Designing a minibinder against nitrogen regulatory protein P-II

The target is nitrogen regulatory protein P-II from Sphingomonadaceae, a member of a family of signaling proteins that regulate nitrogen metabolism.

Target sequence: MDLTMMKRIEILADEQLVPRLEKIIRNSGFSGHTVMPVLQGSGSRGAWQDERLTASSRVMVLSIGTKEDADKLLEAIGPLLSDYRLLLTIGDVEVVRRDHF

The starting design is an 86-residue minibinder: MKKKVIKYPKKLKVKLDGAIVIFEYDPFLDEFVILYQKSDGVLVEVGEKTADEAFKKFKKKVKKYVSKEELEIYKEGFKEFKKLLK

The site spans two target helices, one carrying Leu17, Arg20, Lys23, Ile24 and Asn27, the other Ala76 and Leu80. Nearby lie Asp14, on a strand, and a loop bearing Asp83, Tyr84 and Arg85. All structures and binding outcomes here come from a prediction model, not from measurement. Each round mutates the best binder so far, called the reference, and is compared with it.

Round 1 examines L29H. Binder Leu29 sits in the loop between strands 2 and 3, against target Lys23, Ile24 and Asn27. Predicted binding is greatly diminished. The model cannot place the variant with confidence, perhaps because polar histidine is a poor substitute for leucine against a partly hydrophobic surface.

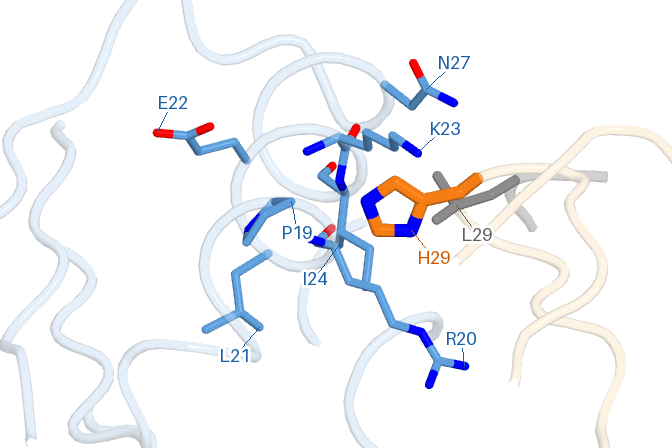
L29H laid onto the reference pose near target Lys23, Ile24 and Asn27, with the old side chain gray, the new one orange and target residues blue. Each close-up shows one of several predicted models, with close polar atoms joined by dashes; the discussion ignores those that don't recur across predictions.

Round 2 tries L29W, replacing the same leucine at target Lys23, Ile24 and Asn27. The predicted verdict is strongly destabilizing for binding, and again no reliable complex emerges. Tryptophan is amply hydrophobic, so the two rounds together suggest that leucine's compact, branched shape matters too.

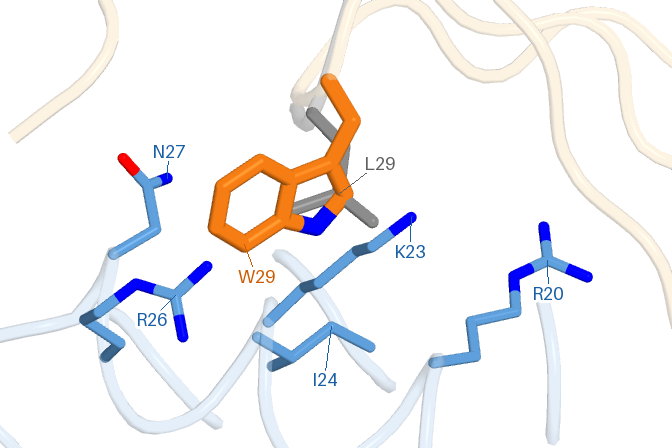
L29W beside target Lys23, Ile24 and Asn27.

Round 3 combines D26F+V33S+Q37R. Binder Asp26, on strand 2, forms a salt bridge with target Arg20. On strand 3, Val33 rests against that arginine, and Gln37 hydrogen-bonds to the backbone of target Asp83. The modeled complex suggests tighter binding, and this becomes the reference. Phe26 lies against target Arg20, Ile24, Ala76 and Leu80, Ser33 hydrogen-bonds to Arg20 and Tyr84, and Arg37 keeps the backbone bond. Binder Glu45 gains a salt bridge to Arg20 as Glu24 loses one. Covering the hydrophobic patch between the helices plausibly helps, though the three mutations share the credit.

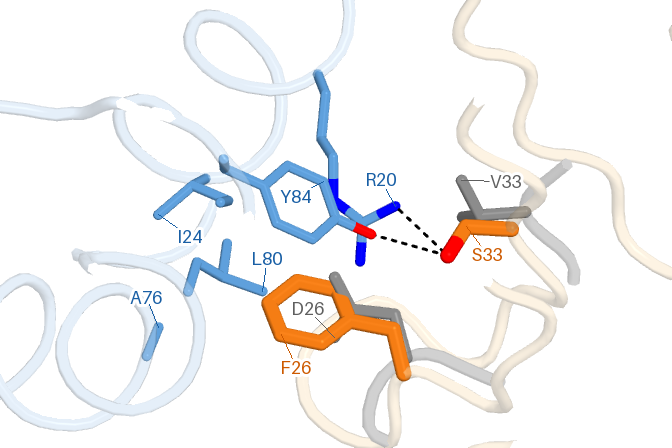
D26F and V33S with target Arg20, Ile24, Ala76, Leu80 and Tyr84.

Round 4 makes F26N+V42P+E45F. Phe26 covers that patch. On binder strand 4, Val42 contacts target Asp14 and Leu17 and makes backbone hydrogen bonds to Asp14 and Ser56, while Glu45 touches Leu17 and pairs with Arg20. Predicted engagement of the target wanes. Phe45 meets target Leu17, Arg20 and Tyr84, but Asn26 only grazes Arg20, and Pro42, which has no backbone NH, loses valine's bonds. These losses may outweigh anything the new ring offers.

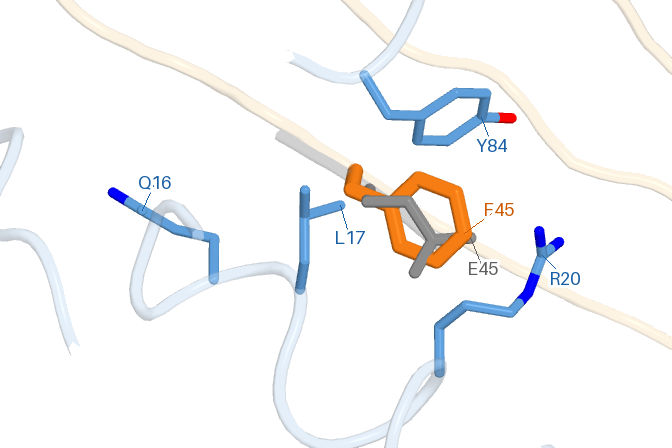
E45F among target Gln16, Leu17, Arg20 and Tyr84.

Round 5 tests F26D+L29S+L35F. Phe26 and Leu29 both touch target Ile24, and Leu35, on strand 3, leans on target Tyr84. The variant shows far poorer predicted binding, with no dependable placement. Removing two hydrophobic contacts at once is a likely cause, and it leaves the effect of Phe35 unknown.

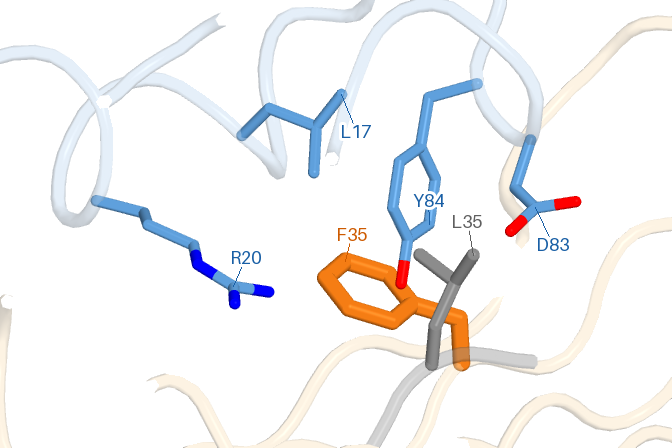
L35F near target Leu17, Arg20, Asp83 and Tyr84.

Round 6 brings L29E+E31W+L43Y. Leu29 lies along target Lys23, Ile24 and Asn27, Glu31 on strand 3 pairs with Lys23, and Leu43 on strand 4 brushes Gln16 and Ser56. Predicted binding goes down sharply, and the model finds no convincing arrangement. Losing both the leucine and a salt bridge could explain this, as could crowding by the new rings.

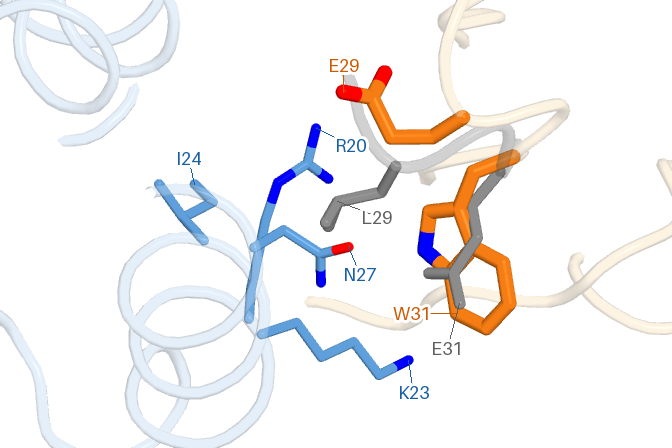
L29E and E31W laid onto the reference pose near target Arg20, Lys23, Ile24 and Asn27.

Round 7 examines K11E+E45T. Lys11, on binder strand 1, forms a salt bridge with target Asp83, and Glu45 contacts target Leu17 and Arg20. Predicted binding is diminished. Glu11 puts negative charge beside Asp83, and Thr45 touches only Leu17. Although binder Glu24 regains its bridge to Arg20, charge repulsion and reduced packing probably cost more.

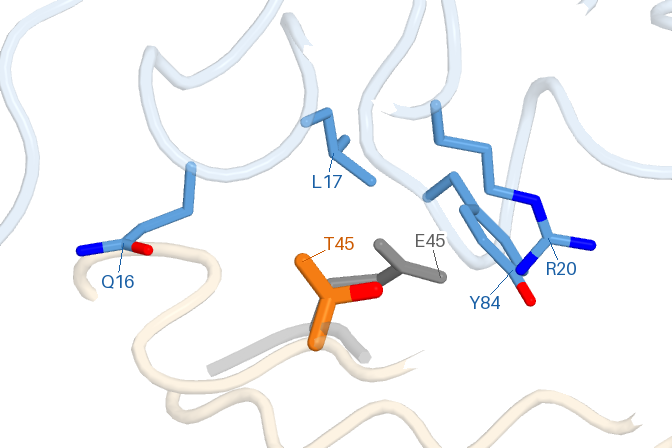
E45T near target Gln16, Leu17, Arg20 and Tyr84.

Round 8 takes E45F alone, replacing the glutamate that touches target Leu17 and pairs with Arg20. The predicted verdict is stabilizing, and the variant becomes the reference. Phe45 packs against target Leu17, Arg20 and Tyr84. Arginine offers a flat guanidinium group and a hydrocarbon stem as well as a charge, so a ring here can apparently more than repay a lost salt bridge. The setback in round 4 thus probably came from the accompanying mutations.

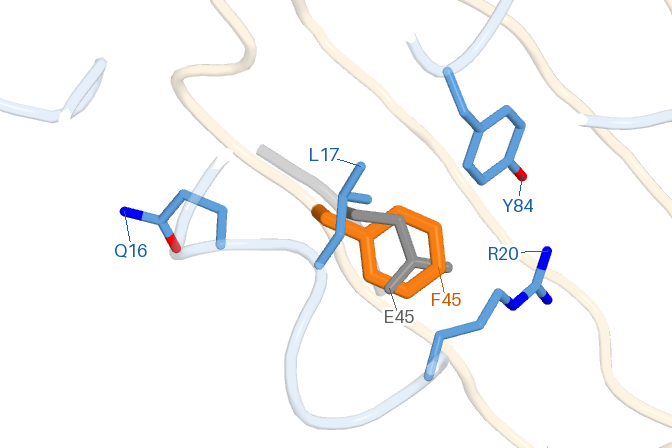
E45F with target Gln16, Leu17, Arg20 and Tyr84.

Round 9 makes R37D+S39D. Arg37 bonds to the backbone of target Asp83 and lies against Arg85, while Ser39, in a binder loop, has a backbone hydrogen bond with Arg85. The modeled complex suggests essentially no change in binding, so the reference stands. Asp37 forms a salt bridge with Arg85, but Asp39 makes no lasting contact, and binder Val42 loses its backbone bond to target Asp14. Gains and losses seem to cancel.

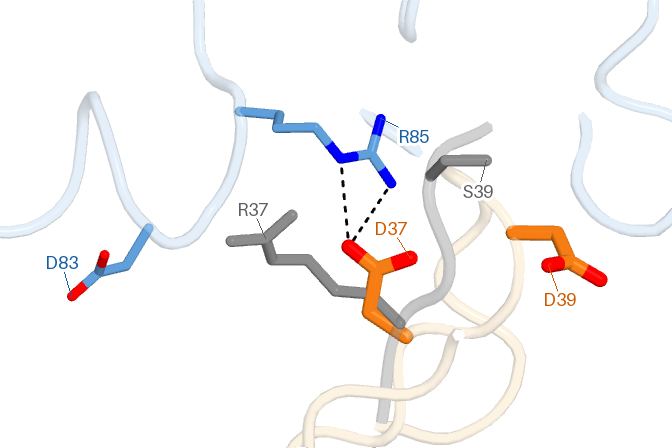
R37D and S39D near target Asp83 and Arg85.

Round 10 pairs L35Y+L43V. Leu35 rests on target Tyr84, and Leu43 only just reaches target Gln16. Predicted engagement intensifies, and both mutations enter the reference. Tyr35 keeps the Tyr84 contact and adds a hydrogen bond to target Asp14, while Val43 settles against Asp14 and Gln16. These additions appear to outweigh binder Val42 leaving Asp14, Ser33 losing its bond to Tyr84, and Arg37 sitting near the like charge of target Arg85. Neither mutation is tested alone.

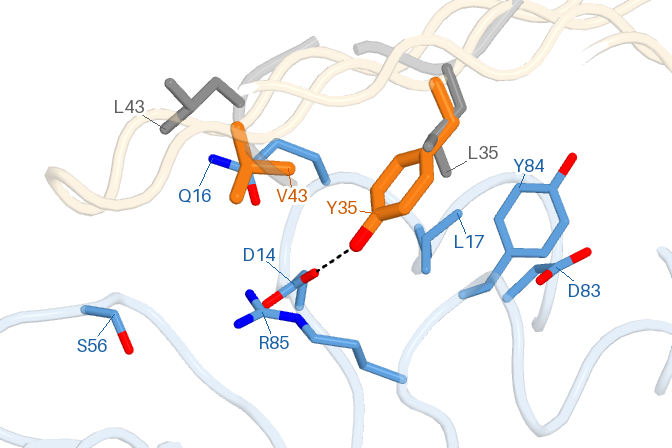
L35Y and L43V with target Asp14, Gln16 and Tyr84.

Round 11 tries F26S+F28Q. Phe26 spans target Arg20, Ile24, Ala76 and Leu80, and Phe28, in the binder loop, touches Ile24, Asn27, Lys72 and Ala76. The variant shows far poorer predicted binding. Ser26 and Gln28 hardly reach the target, and binder Leu29 and Phe45 lose contacts as well. The two rings likely act as an anchor that smaller polar groups cannot supply.

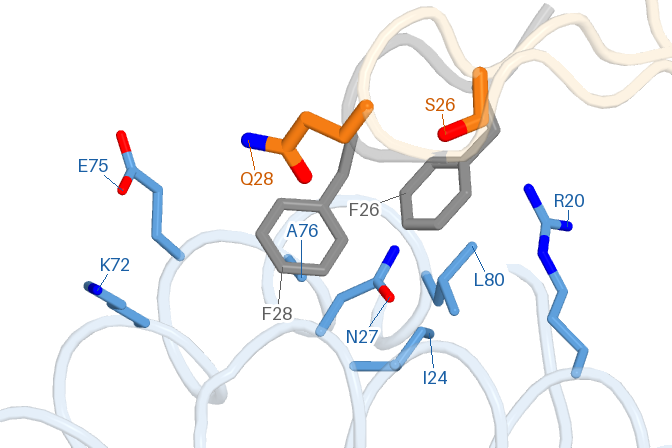
F26S and F28Q near target Arg20, Ile24, Asn27, Ala76 and Leu80.

Round 12 combines E31Y+R37Q+V43Y. Glu31 now pairs with both target Arg20 and Lys23, Arg37 contacts Asp83 and Arg85, and Val43 meets Asp14 and Gln16. Predicted binding drops steeply, leaving no trustworthy complex. Lost salt bridges or excess bulk at position 43 could be responsible. Round 6 also puts rings at both 31 and 43, so it cannot separate these explanations.

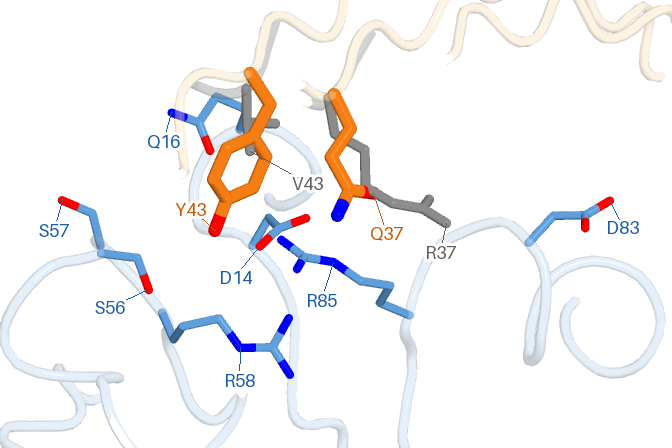
V43Y and R37Q laid onto the reference pose near target Asp14, Gln16, Asp83 and Arg85.

Round 13 examines F23M+E31D+G47E. Binder Phe23, on strand 2, and Gly47, on strand 4, have no persistent target contacts, while Glu31 bridges target Arg20 and Lys23. Predicted binding is largely unaffected, and the reference stays. Met23 remains out of contact, the shorter Asp31 pairs only with Arg20, and Glu47 pairs with both basic residues. That gain may be offset by losses elsewhere, including binder Leu29 leaving target Ile24.

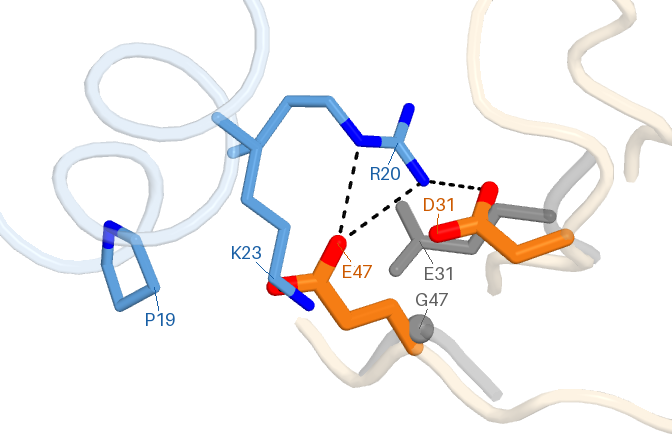
E31D and G47E near target Arg20 and Lys23.

Round 14 makes F26Y, changing the ring that covers target Arg20, Ile24, Ala76 and Leu80. The predicted verdict is neutral, so phenylalanine is kept. Tyr26 still packs against Arg20, Ile24 and Leu80, and it hydrogen-bonds to the backbone of Ala76. The ring seems to do the work, with the new bond perhaps just repaying the cost of taking a hydroxyl out of water.

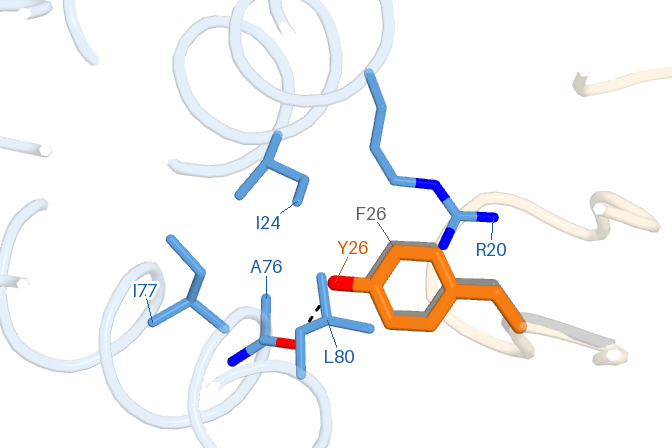
F26Y with target Arg20, Ile24, Ala76 and Leu80.

Round 15 isolates G47E, at a glycine with no stable target contact. The modeled complex suggests about the same binding, and the mutation is not kept. Glu47 forms salt bridges with target Arg20 and Lys23, but binder Glu31 loses Arg20, and Leu29 slips off Ile24 and Asn27. The extra acid appears to redistribute interactions with little net benefit.

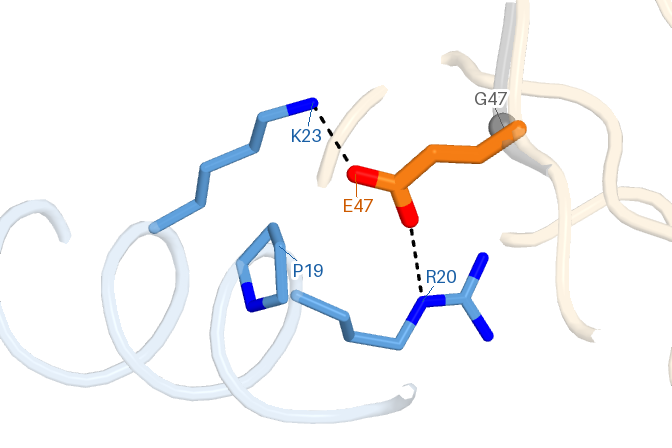
G47E near target Pro19, Arg20 and Lys23.

Round 16 tests K11A+F26M+E31T. Lys11 pairs with target Asp83, Phe26 fills the patch between the helices, and Glu31 pairs with target Arg20 and Lys23. Predicted engagement wanes markedly, and the model cannot settle on a complex. Charge pairing on both sides of the site disappears along with the ring, so methionine itself cannot be judged.

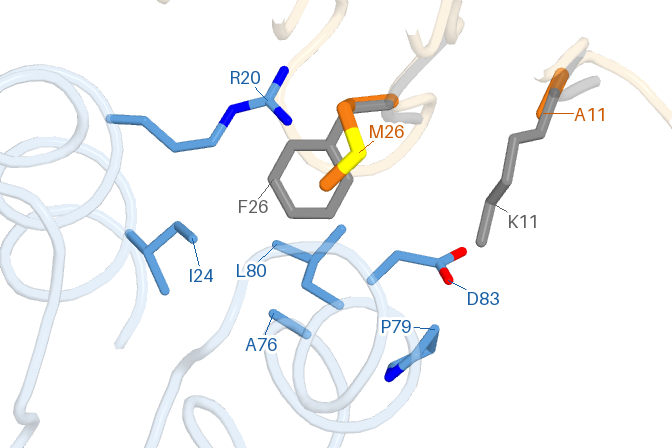
F26M and K11A laid onto the reference pose near target Arg20, Ile24, Leu80 and Asp83.

Round 17 makes F26R+R37Q. Phe26 contacts target Arg20, Ile24, Ala76 and Leu80, and Arg37 touches Arg85 and the Asp83 backbone. The variant shows far poorer predicted binding. Arg26 retains only Leu80, Gln37 retains only Arg85, and binder Phe28 leaves target Ile24. A positive charge probably suits neither the hydrophobic patch nor neighboring Arg20, though the lost backbone bond may contribute.

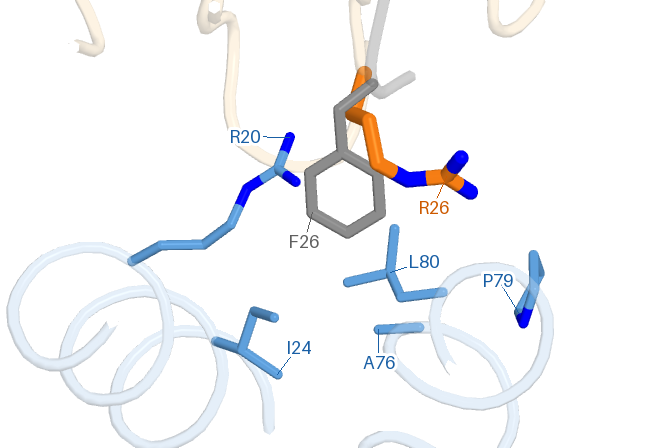
F26R near target Arg20, Ile24, Ala76 and Leu80.

Round 18 tries E31K, replacing the glutamate paired with target Arg20 and Lys23. Predicted binding falls a long way, and no credible placement remains. Lysine presumably turns attraction into repulsion, and since it is the only mutation, the result points directly at position 31.

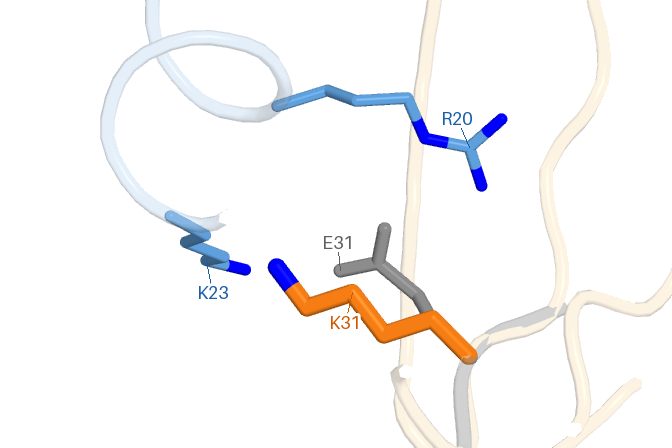
E31K laid onto the reference pose near target Arg20 and Lys23.

The best design overall is the reference from round 10, carrying D26F+V33S+L35Y+Q37R+L43V+E45F. It is predicted to bind far better than the starting design, with a confidently modeled interface.

Final sequence: MKKKVIKYPKKLKVKLDGAIVIFEYFPFLDEFSIYYRKSDGVVVFVGEKTADEAFKKFKKKVKKYVSKEELEIYKEGFKEFKKLLK

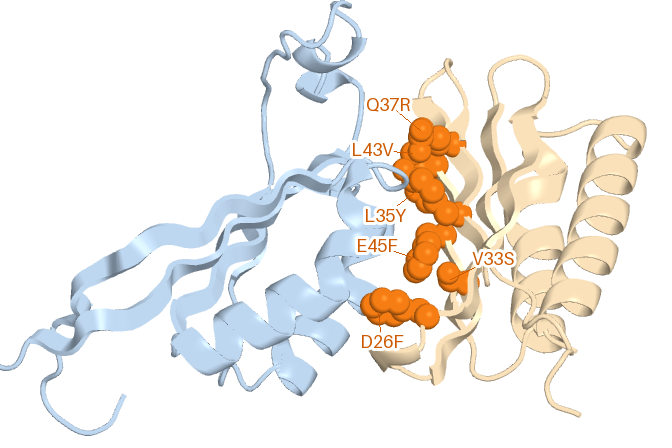
The final complex, with the target pale blue, the binder pale orange and side chains that differ from the start as orange spheres.

The predictions favor hydrophobic cover over the target's helices: phenylalanine or tyrosine at binder position 26, Phe28 beside it, and Leu29 against target Lys23, Ile24 and Asn27. They also favor Phe45 over target Leu17, Arg20 and Tyr84. Around this core, they favor an acid at binder position 31 facing target Arg20 and Lys23, and Lys11 facing target Asp83, which binder Lys13 also pairs with. Binder Ser33, Tyr35 and Val43 supply hydrogen bonds and close packing, but are supported only in combination, and position 37 appears to accept either charge.

The clearest things to avoid are histidine or tryptophan at binder position 29 and positive charge at 31. Small polar or charged residues at 26, an acid at 11 and tyrosine at 43 are also suspect, though each is tested only alongside other mutations. An added acid at 47 brings no predicted gain, so a new salt bridge is best judged together with the contacts it displaces.